Client: A lone phenylalanine is the only aromatic residue in this site, among many charged and polar neighbors. The target is a General stress protein 17M-like domain-containing protein from Priestia, and the binder is a nanobody.

Target sequence: MKIKVAHIKEELQQTLQDLNKEGYEKDIKILVNEDKHSKESVKNLLIDSPYGSQSLLNTVNSILPSKIEQLAKVLAFEQLSSQDVEKYIEDLEEGKYVIIASSSIT

Starting nanobody: EVQLVESGGGLVQPGGSLTLSCAASGSISSIDLMAWYRQAPGKKRELVAGINDDGRTVYADSVKGRFTISRDNAKNSVYLQMNSLRAEDTAVYYCAVLVDGSRGRFHWGQGTLVTVSS

Here is the predicted structure of the unmutated complex.
């Protein structure tokens, strides 16, 4: 499992491209604070990507715009330390993108 | 204001059992997640088990099959049954809750020490 933080749309697009090249296709969740981003705004970044037509859309399994409290539950269930959960919650509160890539082999 | 009261910690021999209890009180609207974390010296505070408001659970790989989490929503309480205890389970155990309106921040108990030693 890998967790990445992207601050801006270009960093998100690059991060997704890199994860796709590493073989994480269809194992990626994007967490965003619903006060900062909508599902549509994130999807549009994937559609309008400089990396080609639909390759980034095929990379992402889910986009989760949610309240911070729900995102904390998602992060806690990834078996993260309390310090890591709090750190990613701060990132989400700042409007950053949190990307969770899982190994789907098992 | 949320107050968490833990109990049940202590000294136990390897292979023994303990039950930890935690009761939440104060100005509580709803509790989204109740959890147990533990911290051994020199380590991060790590998840042991969590149970959300719909009853779904998560366990650290190191405790699966040995520990069981449960909650009693009427009492705002969470329990951890710890069986087949090992020396590596020695830690301070913290009750944690996420409540609606906490902005993703846990409320923490003061911790209860569990020591597993011969």
């Amino acid at each position: 499992m890998k967790i990445k933080v992207a601050h801006i749309k270009e960093e998100l697009q690059q991060t997704l491209q890199d994860l796709n090249k590493e073989g994480y296709e269809k194992d990626i969740k994007i967490l965003v604070n619903e006060d900062k981003h909508s599902k549509e705004s994130v999807k549009n970044l994937l559609i309008d990507s400089p990396y080609g037509s639909q390759s980034l859309l095929n990379t992402v399994n889910s986009i989760l715009p949610s309240k911070i409290e729900q995102l904390a539950k998602v992060l806690a269930f990834e078996q993260l330390s309390s310090q890591d959960v709090e750190k990613y919650i701060e990132d989400l509160e700042e409007g950053k993108y949190v990307i969770i890539a899982s190994s789907s082999i098992t | 204001e949320v107050q968490l009261v833990e109990s049940g910690g202590g000294l136990v021999q390897p292979g023994g059992s303990l039950t930890l209890s935690c009761a939440a009180s104060g100005s509580i609207s709803s509790i989204d997640l109740m959890a147990w974390y533990r911290q051994a010296p020199g380590k991060k505070r790590e998840l042991v088990a969590g149970i959300n408001d719909d009853g779904r659970t998560v366990y650290a790989d190191s405790v699966k099959g040995r520990f069981t989490i449960s909650r009693d929503n009427a009492k705002n309480s969470v329990y951890l049954q710890m069986n087949s205890l090992r020396a590596e389970d020695t830690a301070v155990y913290y009750c944690a809750v996420l409540v609606d309106g906490s902005r993703g921040r846990f409320h923490w108990g003061q911790g209860t020490l569990v020591t597993v030693s011969s």

How does the nanobody sit around that phenylalanine?

Consultant: Every structure and binding effect we discuss is predicted by computation, not measured. Numbering runs sequentially along each chain, without an antibody scheme. The phenylalanine is target F77, a helix residue covered by the binder's CDR1 and CDR2 loops. CDR3 reaches target E69, A72, V85 and E93, while the framework meets the target from Q79 to D84.

Client: The start is the current lead. What about L98P with S102F in CDR3? L98 rests against target A72, and S102 grazes target E69.

Consultant: The mutant ranks worse, and no reliable bound arrangement emerges. Proline may distort the loop, or phenylalanine may crowd it, but the pair does not separate these effects.

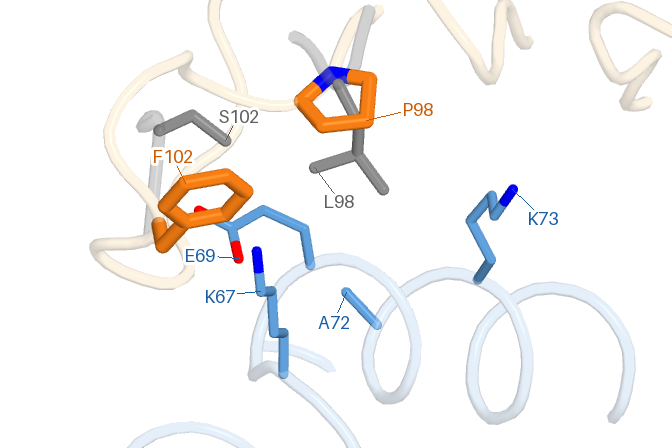
L98P and S102F are overlaid on the earlier pose near target K67, E69, A72 and K73, with old side chains gray, new ones orange and target residues blue. The close-ups each come from a single predicted structure, whose polar contacts are dashed; the text follows the consensus of the predictions, so the two can differ.

Client: And Y59H with S102R? Y59, in CDR2, only brushes target Q79, as S102 does target E69.

Consultant: Predicted binding is weaker. The nanobody's placement becomes uncertain, so there are no contacts to show which change is responsible.

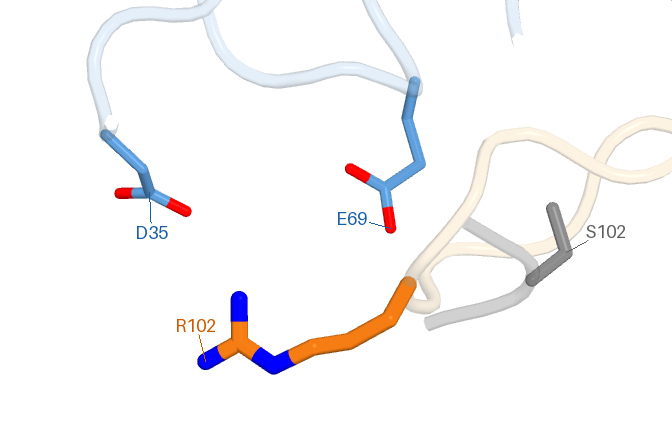
S102R is overlaid on the earlier pose near target D35 and E69.

Client: What does G101R do alone? That CDR3 glycine makes faint contact with target E69.

Consultant: It is computed to be unfavorable, with no dependable pose. A long arginine may fit this loop poorly, even with an opposite charge nearby.

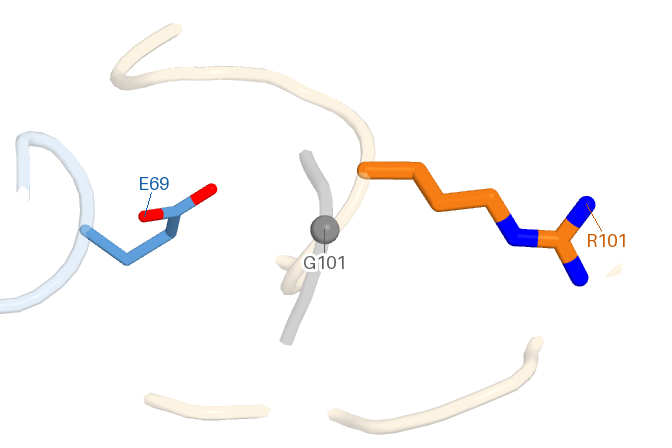
G101R is shown beside target E69.

Client: Suppose it is G101H, together with D32W in CDR1. D32 skims target E69, Q70 and K73.

Consultant: That is predicted to be harmless but no better, so the current lead stays. W32 lies against all three target residues, while H101 holds no steady contact. The added surface may be worth little, or the changes may offset each other.

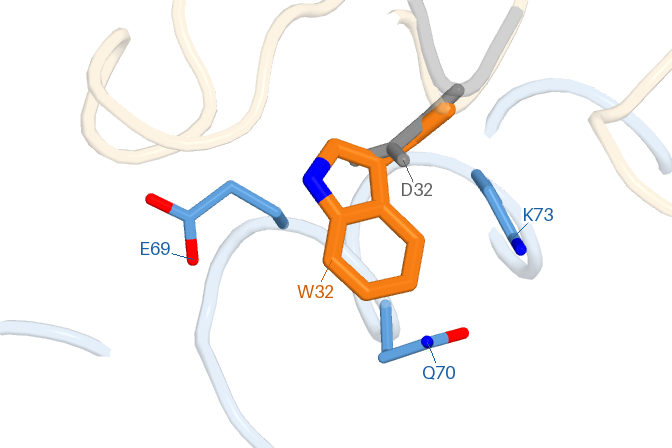
D32W is shown with target E69, Q70 and K73.

Client: How about V58Y and Y59T in CDR2? V58 sits against target F77, and Y59 is at the edge of target Q79.

Consultant: This mutant underperforms in silico and cannot be placed with confidence. Tyrosine may be too bulky for the valine's space, though losing the ring at 59 could also matter.

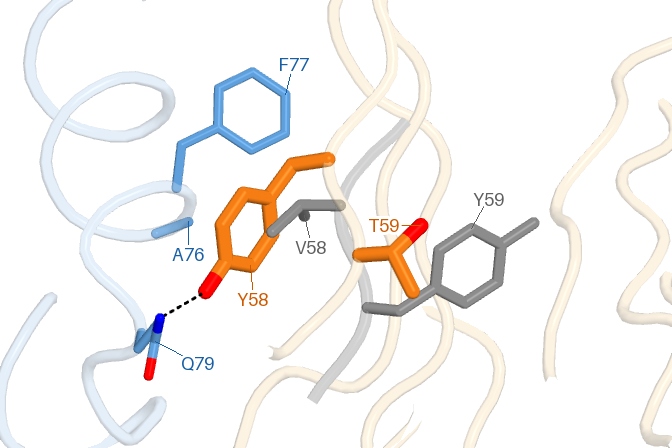
V58Y and Y59T are shown with target A76, F77 and Q79.

Client: And R56L with V58L? R56, also in CDR2, just reaches target F77, where V58 makes fuller contact.

Consultant: The pair is predicted to be harmful, and no trustworthy complex results. Simply putting more hydrophobic side chains around the ring appears insufficient.

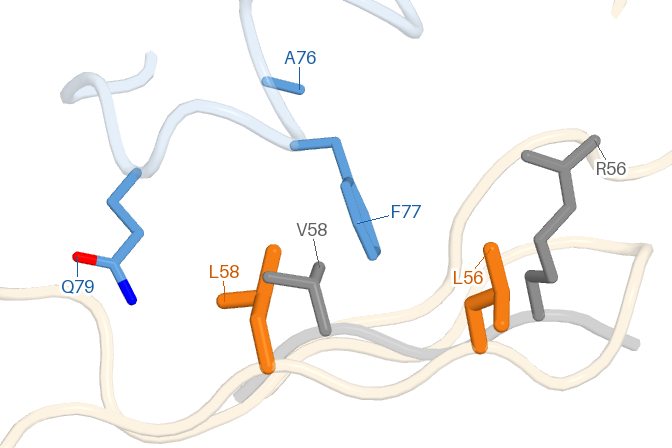
R56L and V58L are shown with target A76, F77 and Q79.

Client: What about T57M with S102R? T57, in CDR2, grazes target F77, and S102 grazes target E69.

Consultant: It ranks worse, again without a reliable pose. Both mutants carrying S102R fall behind, which casts suspicion on that arginine without isolating it.

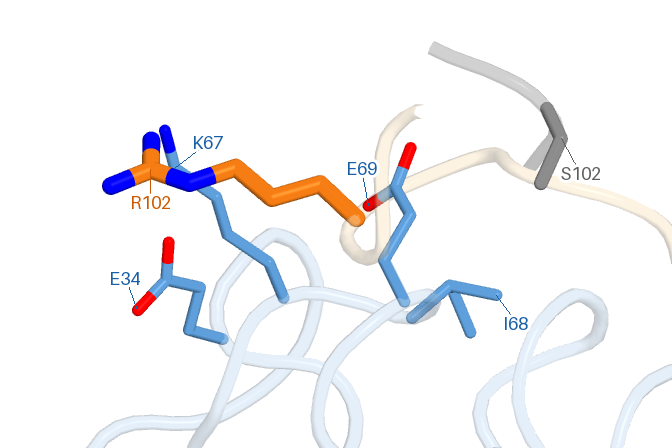
S102R is overlaid on the earlier pose near target E34, K67, I68 and E69.

Client: Take T57L with V99K. T57 has that light contact with target F77, and V99, in CDR3, has one with target E69.

Consultant: Predicted binding is stronger, and this becomes the current lead. Both new side chains still touch only lightly. Elsewhere, binder R56 settles against target F77, binder D61 hydrogen-bonds to target Q79, and binder R105 leans on target E86. Lysine may complement the acidic surface, and leucine may adjust CDR2, but neither earns the credit alone.

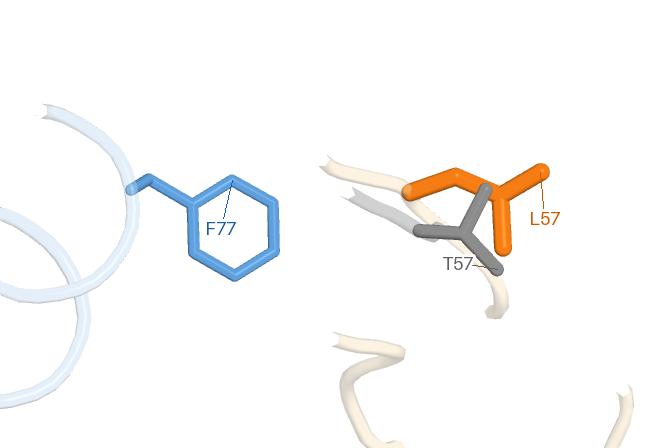
T57L is shown beside target F77.

Client: With those carried forward, what does N52S do? N52, in CDR2, lies against target F77.

Consultant: It is predicted to be helpful and joins the current lead. Serine keeps the contact with F77, and a backbone hydrogen bond between binder R103 and target E69 returns. The smaller side chain may let the ring seat more comfortably.

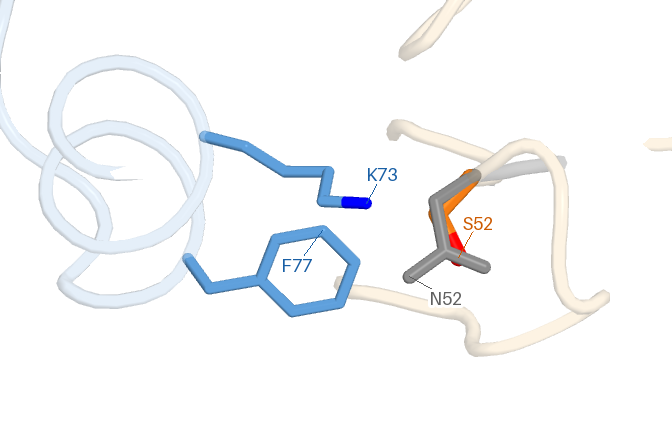
N52S is shown with target K73 and F77.

Client: What about L57F with F106Y? L57 brushes target F77, while F106, in CDR3, presses on target S82 and V85.

Consultant: The mutant ranks far worse and has no convincing pose. Tyrosine's hydroxyl may be hard to accommodate against that helix, although the new ring at 57 could contribute.

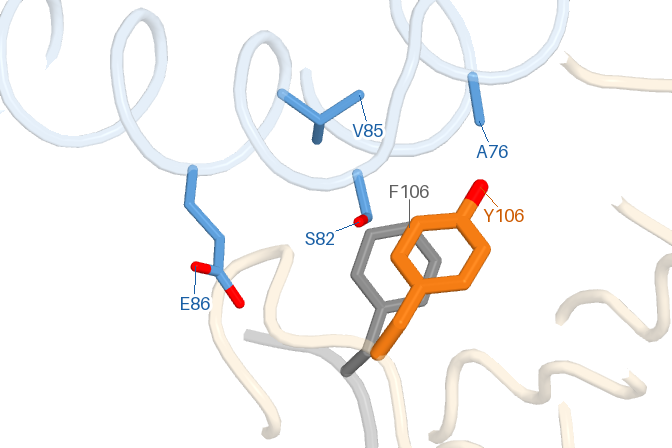
F106Y is shown with target A76, S82, V85 and E86.

Client: And F106H alone, at the same contact with target S82 and V85?

Consultant: Predicted binding is far weaker, with the placement unresolved. This time position 106 is isolated. Histidine is smaller and more polar, which suggests that the spot needs a hydrophobic ring.

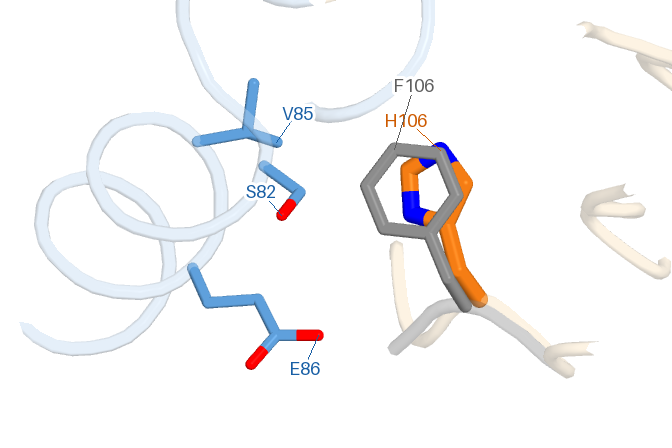
F106H is overlaid on the earlier pose near target S82, V85 and E86.

Client: How does F106R fare there alongside D32N? D32 still skims target E69, Q70 and K73.

Consultant: It is computed to be highly unfavorable, and no credible complex appears. Given the histidine result, the likelier cause is a charge where phenylalanine meets target V85.

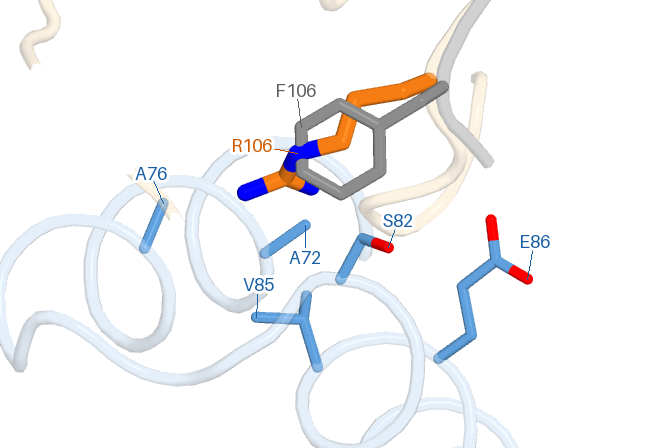
F106R is overlaid on the earlier pose near target A72, A76, S82, V85 and E86.

Client: What about L57I, on the fringe of target F77?

Consultant: It ranks about the same, so L57 stays. Isoleucine touches the ring just as lightly, and the branching probably matters little at so marginal a contact.

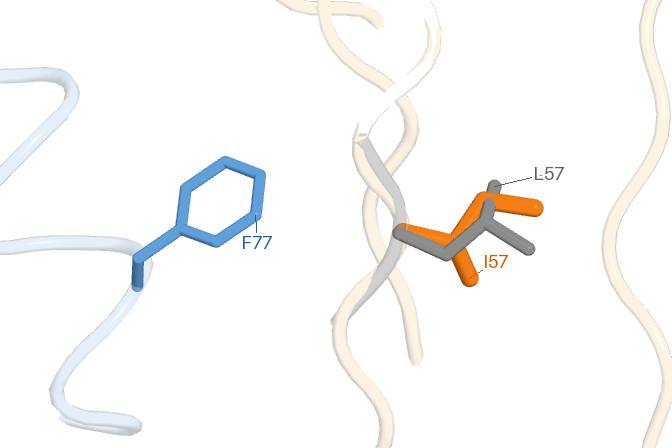
L57I is shown beside target F77.

Client: And V58I with Y59Q? V58 rests on target F77, and Y59 now has a backbone hydrogen bond to target Q79.

Consultant: The pair underperforms in silico. I58 contacts both target residues, and binder L33 closes against F77, but Q59 lacks the hydrogen bond. The added packing may not repay a shift in this part of CDR2.

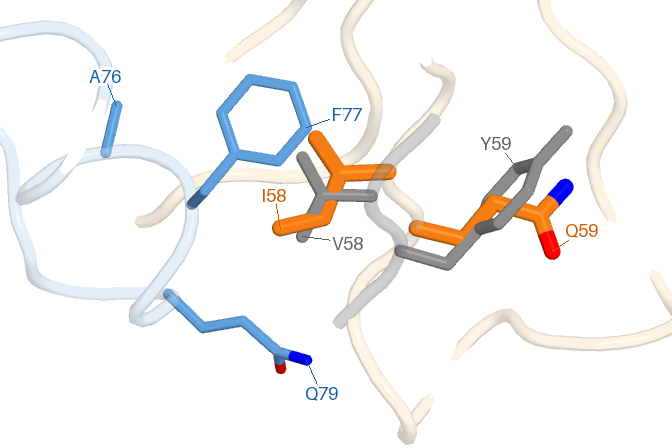
V58I and Y59Q are shown with target A76, F77 and Q79.

Client: Consider S30G with D32N in CDR1. S30 has no steady target contact, and D32 lightly meets target E69, Q70 and K73.

Consultant: This mutant outperforms the current lead in silico and replaces it. Contacts at both positions are unchanged. Binder F106 gains a backbone hydrogen bond to target E86, while binder R103 loses its bond to target E69. Removing a negative charge near E69 may ease repulsion, and glycine may relax the loop, but their shares are unknown.

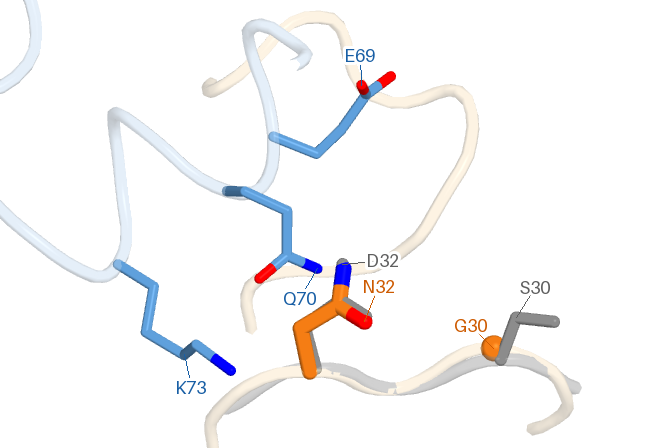
S30G and D32N are shown with target E69, Q70 and K73.

Client: What about D53Y in CDR2 with R105Y in CDR3? D53 forms a salt bridge with target K73, and R105 forms one with target E93.

Consultant: That is predicted to be very harmful. Y53 has no steady contact, and Y105 merely grazes target E90. The hydrogen bonds from binder D61 to target Q79 and binder F106 to target E86 also go, though binder L33 gains contact with target F77. Losing two matched charge pairs is the likely cost.

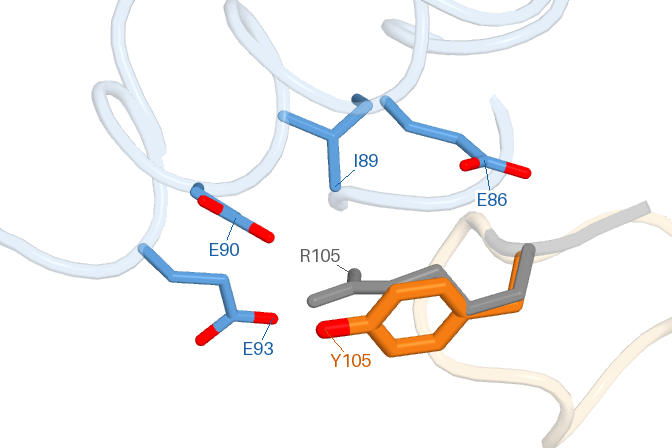
R105Y is shown with target E86, I89, E90 and E93.

Client: And L57I with L98F? L57 brushes target F77, and L98 sits on target A72.

Consultant: It ranks far worse. Both positions keep their contacts, but binder R105 loses its salt bridge to target E93. Since L57I alone is neutral in an earlier background, L98F is the likelier cause, perhaps because its bulk displaces CDR3.

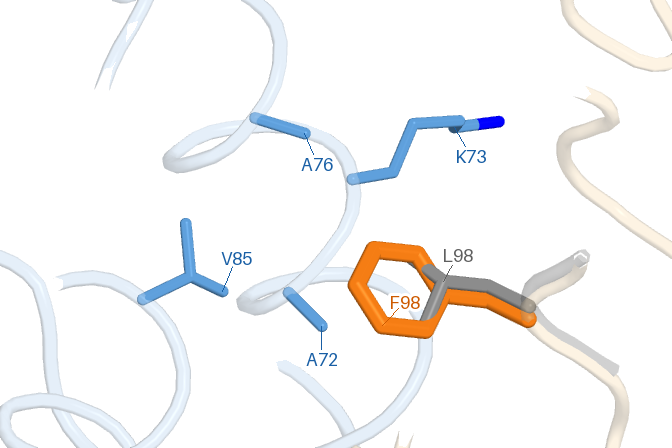
L98F is shown with target A72, K73, A76 and V85.

Client: How about R56I with V58L? Both existing residues lie against target F77.

Consultant: Predicted binding is weaker. Both replacements still meet the ring, joined by binder L33, but binder D61 loses its hydrogen bond to target Q79. Reshaping this patch may disturb the polar contacts next door.

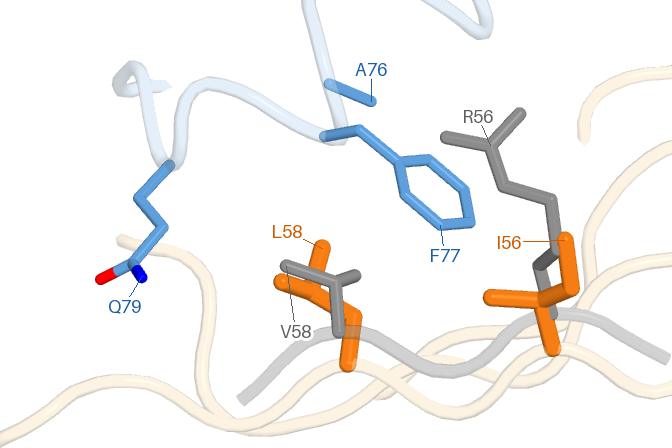
R56I and V58L are shown with target A76, F77 and Q79.

Client: What about S102T with F106E? S102 grazes target E69. F106 covers target S82, V85 and E86, with a backbone hydrogen bond to E86.

Consultant: The pair is computed to be strongly unfavorable, leaving no reliable pose. Glutamate removes the hydrophobic ring and would put a negative charge near target E86, which probably matters more than the modest change at 102.

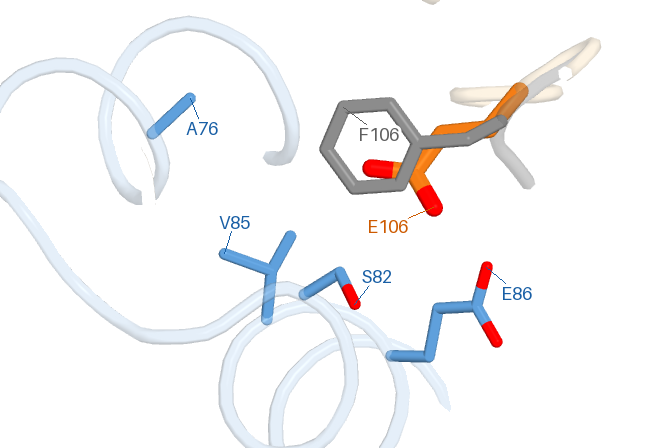
F106E is overlaid on the earlier pose near target A76, S82, V85 and E86.

Client: Which design ranks best overall?

Consultant: The one carrying S30G, D32N, N52S, T57L and V99K. It ranks far better than the start, and its predicted interface is moderately confident.

Its sequence is: EVQLVESGGGLVQPGGSLTLSCAASGSISGINLMAWYRQAPGKKRELVAGISDDGRLVYADSVKGRFTISRDNAKNSVYLQMNSLRAEDTAVYYCAVLKDGSRGRFHWGQGTLVTVSS

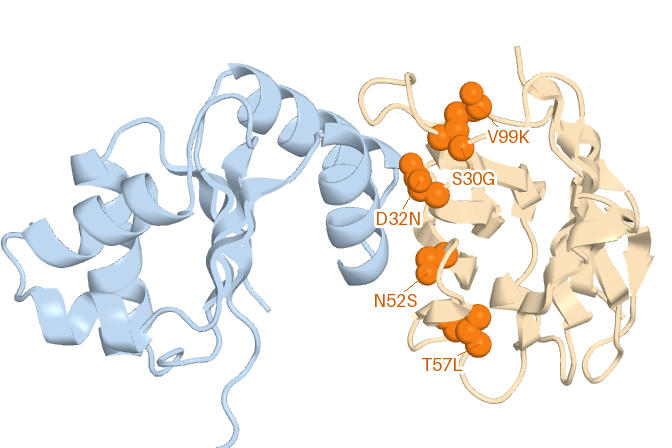
The whole final complex shows the target in pale blue and the binder in pale orange, with side chains that differ from the start as orange spheres.

Client: So what does this target want from a binder?

Consultant: The predictions favor phenylalanine at binder 106 against target S82, V85 and E86, and leucine at binder 98 over target A72. Around target F77, they favor compact binder residues, S52 and V58, with R56 alongside and either leucine or isoleucine at 57.

They also favor keeping the polar contacts. Binder D53, R105 and K44 pair with target K73, E93 and D84, respectively, and binder Y59 and D61 hydrogen-bond to target Q79. Framework Y37, R45 and W108 hold target S82, although no mutant tests the framework. Near target E69, the best design has neutral N32 and positive K99, each introduced with a partner change.

The predictions argue most directly against histidine at binder 106 and arginine at 101. Paired changes also warn against other polar or charged residues at 106, proline or phenylalanine at 98, larger side chains at 58 or 102, and trading the salt bridges for tyrosines. Extra contact alone is no sign of stronger predicted binding, especially when a hydrogen bond or charge pair is lost with it.